Q: What is the starting design, and how does it sit on its target?

A: It is a nanobody against the sporulation protein YqfC from Clostridiaceae. All structures and binding outcomes here come from prediction, not measurement. Numbering runs sequentially along each chain, not by an antibody scheme.

Target: MANKFDIPREAIEKIPKITIIGDEELTIENHGGILSFTDNEIRVKTCLGKMILKGRNFEIAYLSETTITVSGVFISFNLERRGDVDE

Starting design: DVQLVESGGGLVNPGGSLRLSCAASGRNFRYRDYGWFRQAPGKEREFVVAIYWDGRTKDAVSLEGRFTISRDNAKNTVYLQINSLRPEDTAVYYCASRPIDIDLPVSEPENYDYWGQGTLVTVSS

Structure prediction before any mutation:
């Protein structure tokens, strides 16, 4: 309810939410698109920067404009944050 | 893990049209990019047109929009429509597949990891 008292913003960027179930399923909500996708590496754009997922046998189990679910063996992730403030 | 089989090549008259098909098998058909390349005798392999996993396309500027790519995810098939055929379009046409990667150009053949055997298009005079 943070925005109900006339504190409008012309744009609201939703932060990404990552959910990992064990080491075989990962979901990213509020993604900005797929930058690359191989069996071993997935790079996803977000408002915070690029998220880089490393693993094995990656498959896309679900994809929408806001949500991606990946199956496979998840090993690691890294966030490459944006270097500058965009306006 | 991806296999590509082209079909639809043959002998055509100048000014004619031809539709090539590329049947793909394997995992993740929907989440790969596809391209068509061609190679005329004695020449290097040349980029023709590509279609991204999300449906966007990129074509070679020199081909004047005569080549149109499409994909049918339900049939795991990629198509190349060739219109206004000219004798210089005579070549072996190859379907190719690559992983999604926005940092790598779809026009470069080294970015593709699976290739079909090719189908010959001959434009008579």
């Amino acid at each position: 309810m943070a925005n109900k008292f006339d504190i409008p913003r012309e744009a609201i960027e939703k932060i990404p939410k990552i959910t990992i179930i064990g080491d075989e399923e990962l979901t990213i909500e509020n993604h900005g698109g797929i930058l690359s996708f191989t069996d071993n590496e997935i790079r996803v754009k977000t408002c915070l920067g690029k998220m880089i997922l490393k693993g094995r046998n990656f498959e896309i189990a679900y994809l929408s404009e806001t949500t991606i679910t990946v199956s496979g063996v998840f090993i690691s992730f890294n966030l490459e944050r944006r270097g500058d403030v965009d306006e | 893990d991806v296999q590509l089989v082209e079909s639809g090549g043959g002998l055509v008259n100048p000014g004619g049209s031809l539709r090539l098909s590329c049947a793909a098998s394997g995992r993740n058909f929907r989440y790969r990019d596809y391209g068509w390349f061609r190679q005329a005798p004695g020449k290097e392999r040349e980029f023709v047109v590509a279609i991204y996993w999300d449906g966007r396309t990129k074509d070679a500027v020199s081909l004047e929009g005569r080549f149109t790519i499409s994909r049918d995810n339900a049939k795991n098939t990629v198509y190349l429509q060739i219109n206004s055929l000219r004798p210089e379009d005579t070549a072996v046409y190859y379907c190719a597949s690559r992983p999604i990667d926005i940092d790598l150009p779809v026009s470069e053949p080294e970015n593709y990891d699976y290739w079909g055997q090719g189908t010959l298009v001959t434009v008579s005079s």

The binder's CDR3 lies along a target strand, with I100 and I102 making backbone hydrogen bonds to F37 and L35. Its P99 rests on T38, D101 on S36, and D103 forms a salt bridge with R43. In CDR1, R27 pairs with the target's D39 and E59, N28 touches F37, and Y31 covers F37, I60 and L63. W53 in CDR2 also meets L63.

Q: What comes of P to W at position 99 with I to M at position 102?

A: The pair is predicted to be deleterious. The binder's P99 and I102 lay against the target's T38 and L35, but this design cannot be placed reliably. Either substitution could be responsible, and neither is kept.

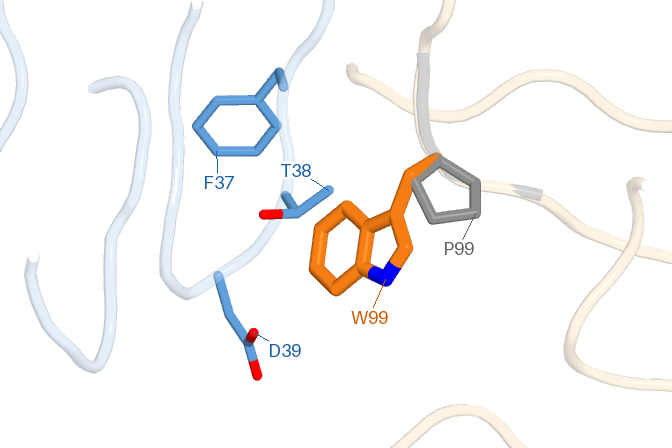
P to W at position 99 near F37, T38 and D39, with the old side chain gray, the new one orange and target residues blue. Here and below, any dashes link polar atoms that lie close in one sampled model; the description keeps to bonds found in a majority of the models.

Q: And Y to I at position 31?

A: Predicted binding is stronger, and this becomes the current lead. Isoleucine keeps the target's F37 and L63, though not I60. Elsewhere, the binder's N28 gains a hydrogen bond to the I60 backbone and its I100 reaches I34. A smaller nonpolar side chain may let both loops settle closer.

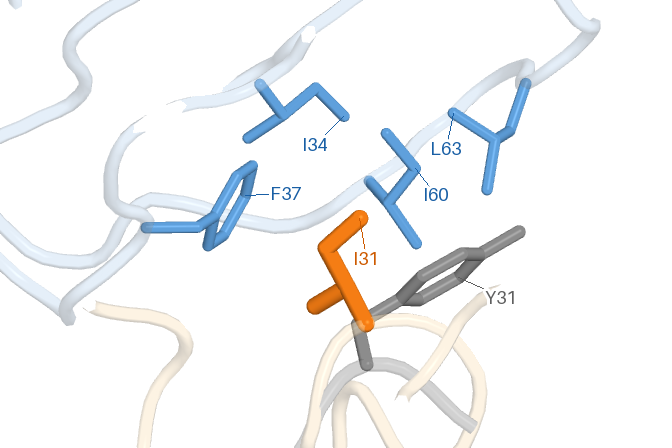
Y to I at position 31, with the target's I34, F37, I60 and L63.

Q: What about D to G at position 101?

A: That brings a large predicted loss. The aspartate only grazes the target's L35 and S36, yet without it no dependable binding mode emerges. Such light contact does not explain the result, though glycine might loosen CDR3.

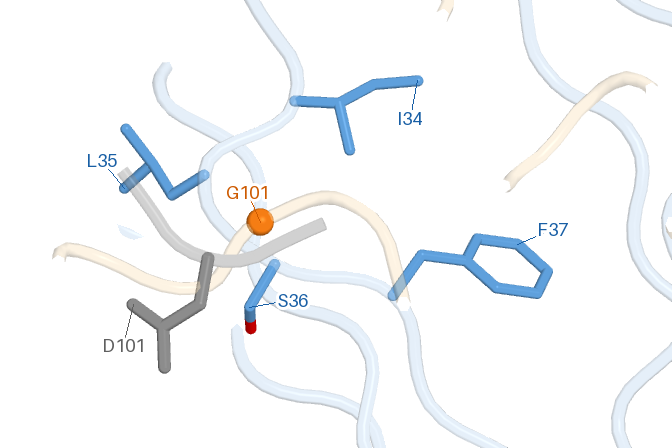
D to G at position 101, overlaid on the earlier pose beside the target's L35 and S36.

Q: How does N to Q at position 28 fare?

A: Predicted binding is weaker. Asparagine hydrogen-bonds to the target backbone at both F58 and I60, while glutamine keeps only the I60 bond. The binder's R27 and P99 also lose their packing against E59 and T38. The longer amide probably fits this backbone less well.

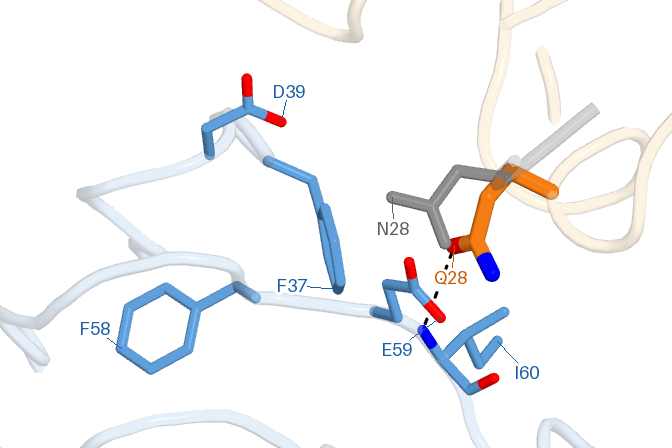
N to Q at position 28, with the target's F58, E59 and I60.

Q: Suppose N to Y at position 28 comes with D to A at position 101?

A: Together they are predicted to be strongly deleterious. The design gives up the amide that bonds to the target's F58 and I60, along with the aspartate near S36, and its placement becomes uncertain. The two effects cannot be separated.

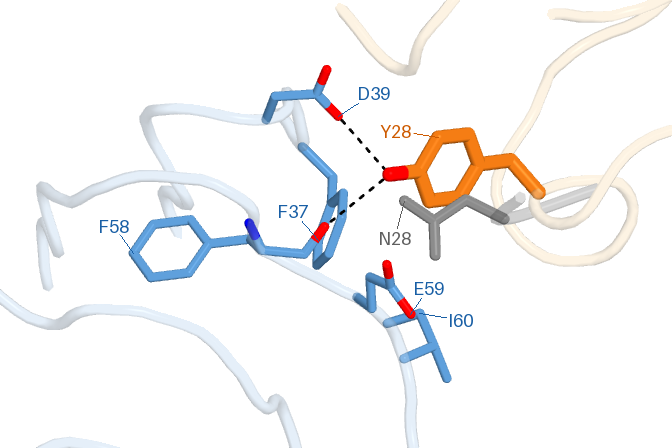
N to Y at position 28, with the target's F58, E59 and I60.

Q: What about R to Y at position 30 with I to L at position 100?

A: This is predicted to be neutral, so the current lead stays. R30 only brushes the target's L63, and tyrosine finds no lasting contact. L100 loses side-chain packing on F37 but keeps the backbone bond to it and still touches I34 and S36, which may be enough.

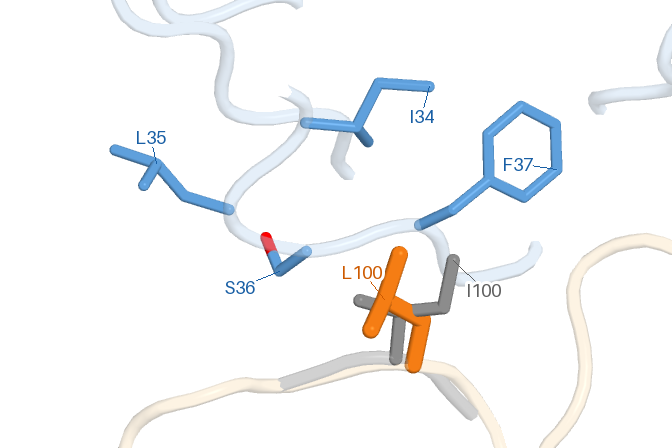
I to L at position 100, with the target's I34, S36 and F37.

Q: And N to R at position 28?

A: Predicted binding is much weaker. Arginine forms salt bridges with the target's D39 and E59 but drops both bonds to the backbone. The binder's R27, I31 and P99 each lose packing too. Charge pairing apparently cannot replace the short amide's fit.

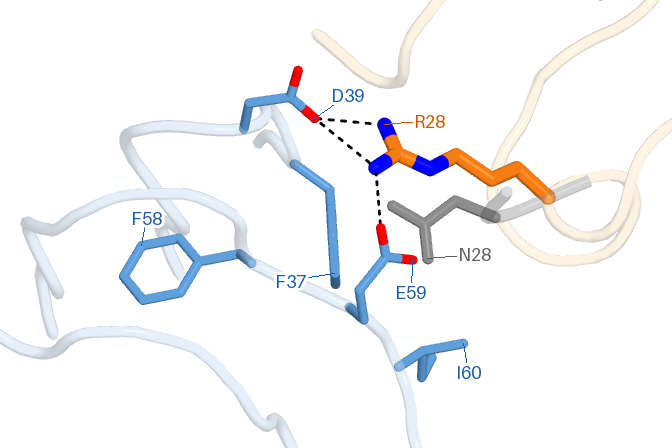
N to R at position 28, with the target's D39, F58, E59 and I60.

Q: What does P to N at position 99 do?

A: Predicted binding is about unchanged, and the substitution is not kept here. Asparagine rests on the target's T38 as proline does, and the binder's I31 picks up I60. The proline ring seems dispensable.

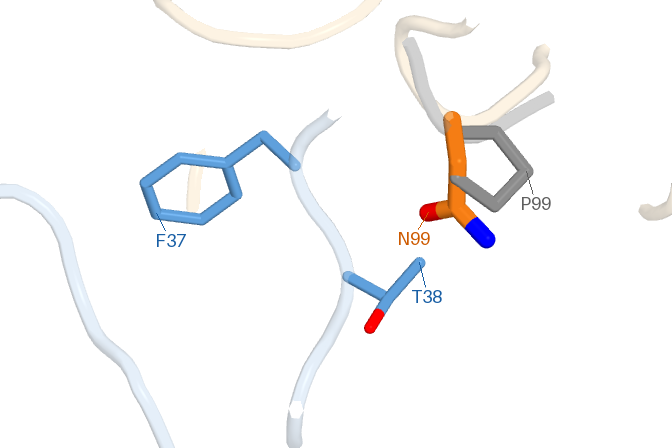
P to N at position 99, with the target's F37 and T38.

Q: What about D to Y at position 101?

A: It is predicted to be strongly deleterious. With a bulky ring replacing the aspartate beside the target's L35 and S36, the binder has no convincing position. Since glycine also fares badly, crowding alone is unlikely to explain this site.

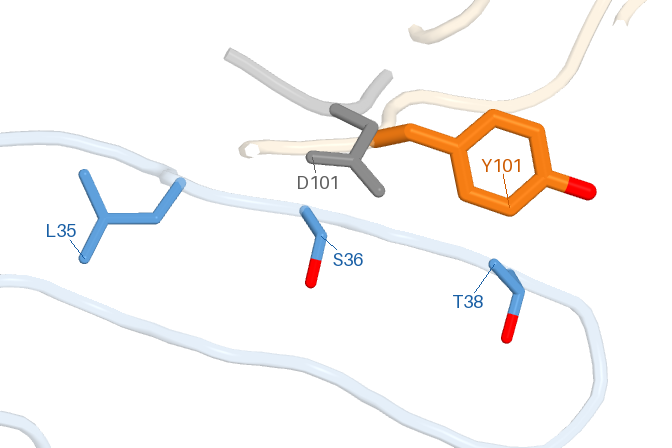
D to Y at position 101, with the target's L35, S36 and T38.

Q: And I to K at position 100?

A: The result is a large predicted loss. Isoleucine lies against the target's I34, S36 and F37, whereas the lysine design has no clear docking site. This largely nonpolar spot may resist a charge.

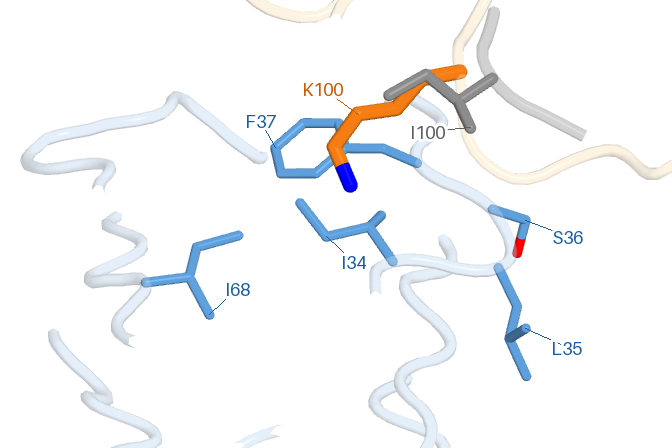
I to K at position 100, overlaid on the earlier pose near the target's I34, S36 and F37.

Q: How about I to D at position 100?

A: Predicted binding is again far weaker, with no trustworthy placement. Both charges fare badly, which suggests that burying either against the target's I34 and F37 is costly.

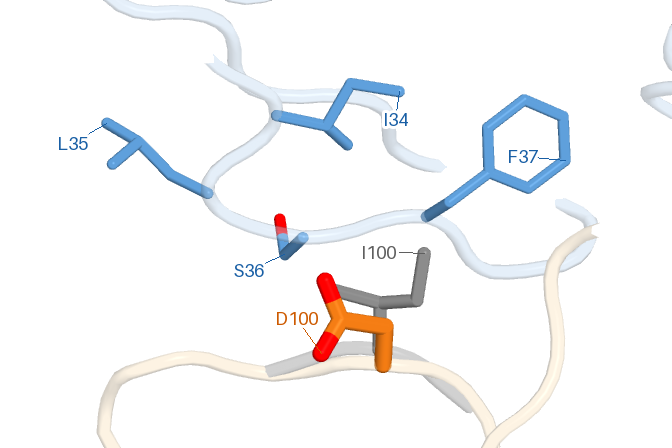
I to D at position 100, overlaid on the earlier pose near the target's I34, S36 and F37.

Q: What follows from D to V at position 101?

A: There is a predicted loss, milder than with glycine or tyrosine. Valine skims the target's L35 and S36 just as aspartate does, so contacts do not explain the difference. Each replacement removes a negative charge, which may matter.

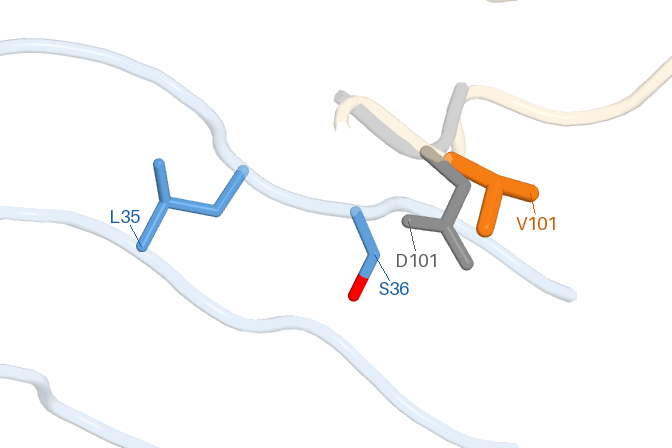
D to V at position 101, with the target's L35 and S36.

Q: And I to T at position 102?

A: It is predicted to be neutral and is not carried forward. Threonine preserves the packing and backbone pairing with the target's L35, and adds a hydrogen bond to that residue's backbone. The extra bond may offset the smaller nonpolar surface.

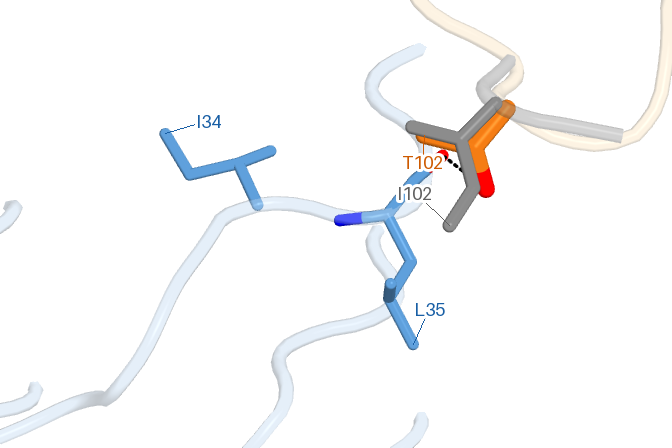
I to T at position 102, with the target's I34 and L35.

Q: What about P to N at position 99 with I to H at position 100?

A: The pair is predicted to be beneficial and becomes the current lead. N99 still rests on the target's T38. H100 keeps the backbone bond to F37 and, while no longer packing on S36 or F37, both touches I34 and hydrogen-bonds to its backbone. The binder's I31 gains I34 and I60.

Since N99 alone is neutral, histidine probably matters most, although the two may cooperate. Its ring can remain uncharged while offering a hydrogen bond.

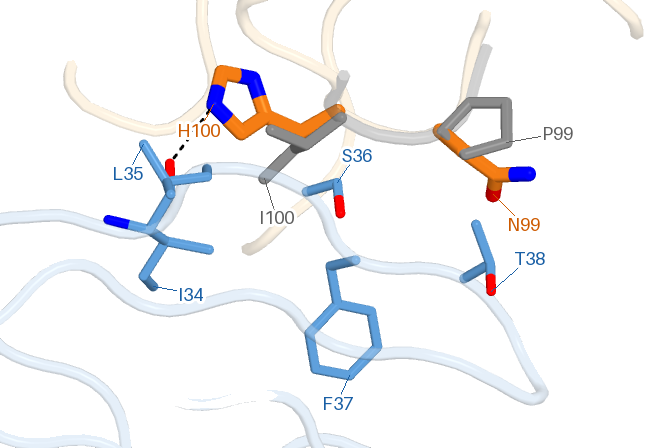
I to H at position 100 and P to N at position 99, with the target's I34, F37 and T38.

Q: And R to K at position 30 with I to R at position 102?

A: Predicted binding is much weaker. R30 now leans on the target's L63, which lysine scarcely reaches. R102 keeps the bond and packing with L35 but brings a positive charge near the target's K45. Repulsion is plausible, though neither substitution is isolated.

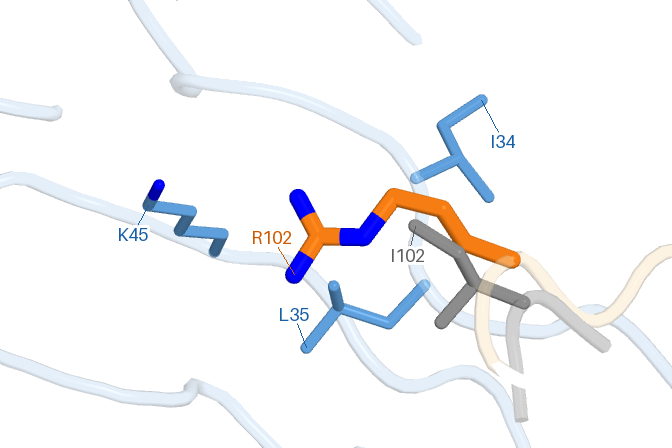
I to R at position 102, with the target's I34, L35 and K45.

Q: What does W to F at position 53 do?

A: It gives a predicted gain and becomes the current lead. Both rings sit against the target's I34 and L63, so the contacts leave the gain unexplained. The smaller ring may fit between them more easily.

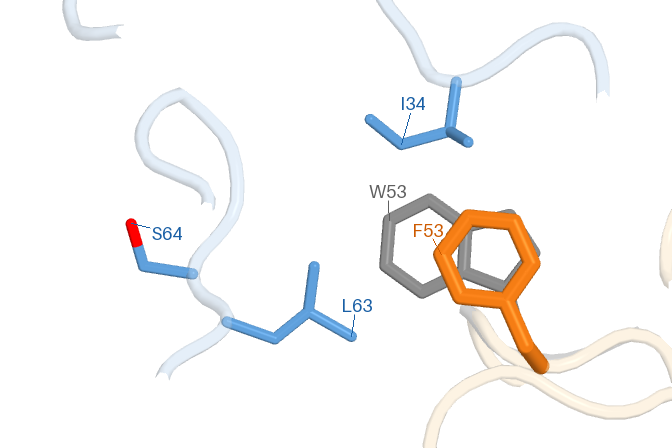
W to F at position 53, with the target's I34, L63 and S64.

Q: And D to Y at position 103?

A: It is predicted to be strongly deleterious. Tyrosine trades the salt bridge with the target's R43 for contact with L35. In CDR1, R27 and N28 lose bonds to the F58 and I60 backbone, and I31 loses L63. The salt bridge may therefore steady the whole interface.

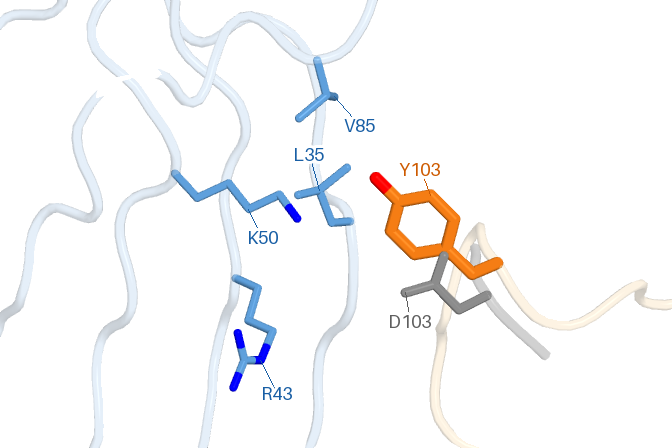
D to Y at position 103, with the target's L35 and R43.

Q: Which design comes out best overall?

A: The one combining Y to I at position 31, W to F at position 53, P to N at position 99 and I to H at position 100. Its predicted binding is much stronger than the start's, and its interface is modelled with confidence. Here the binder's D101 joins D103 in pairing with the target's R43, a possible clue to that aspartate's importance, and its R30 bonds to the A61 backbone.

Final design: DVQLVESGGGLVNPGGSLRLSCAASGRNFRIRDYGWFRQAPGKEREFVVAIYFDGRTKDAVSLEGRFTISRDNAKNTVYLQINSLRPEDTAVYYCASRNHDIDLPVSEPENYDYWGQGTLVTVSS

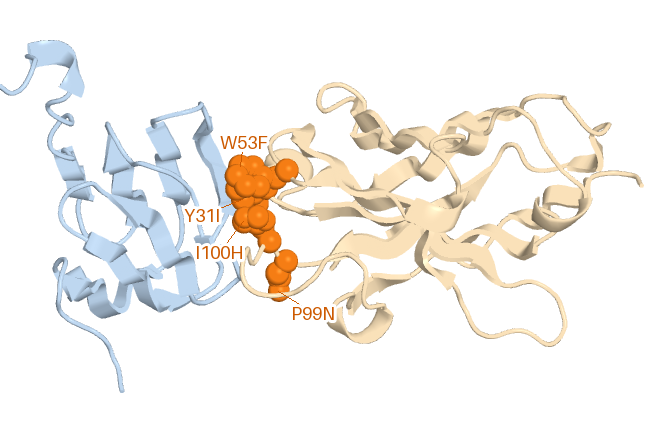
The final complex, with the target pale blue, the binder pale orange and side chains that differ from the start as orange spheres.

Q: What does this target want from a binder?

A: The predictions favor a CDR3 that pairs backbone to backbone with the target's L35 and F37. On the binder, that goes with histidine at 100 to reach the I34 backbone, isoleucine or threonine at 102, and aspartates at 101 and 103 near R43. Position 99 accepts proline or asparagine.

In CDR1, they favor asparagine at 28 for the F58 and I60 backbone, beside the unvaried R27 that pairs with D39 and E59. The target's nonpolar patch of I34, F37, I60 and L63 suits isoleucine at 31 and phenylalanine at 53 better than the larger starting rings.

They argue against longer side chains at 28, lysine or aspartate at 100, replacing either CDR3 aspartate at 101 or 103 and, less certainly, a positive charge at 102 near the target's K45.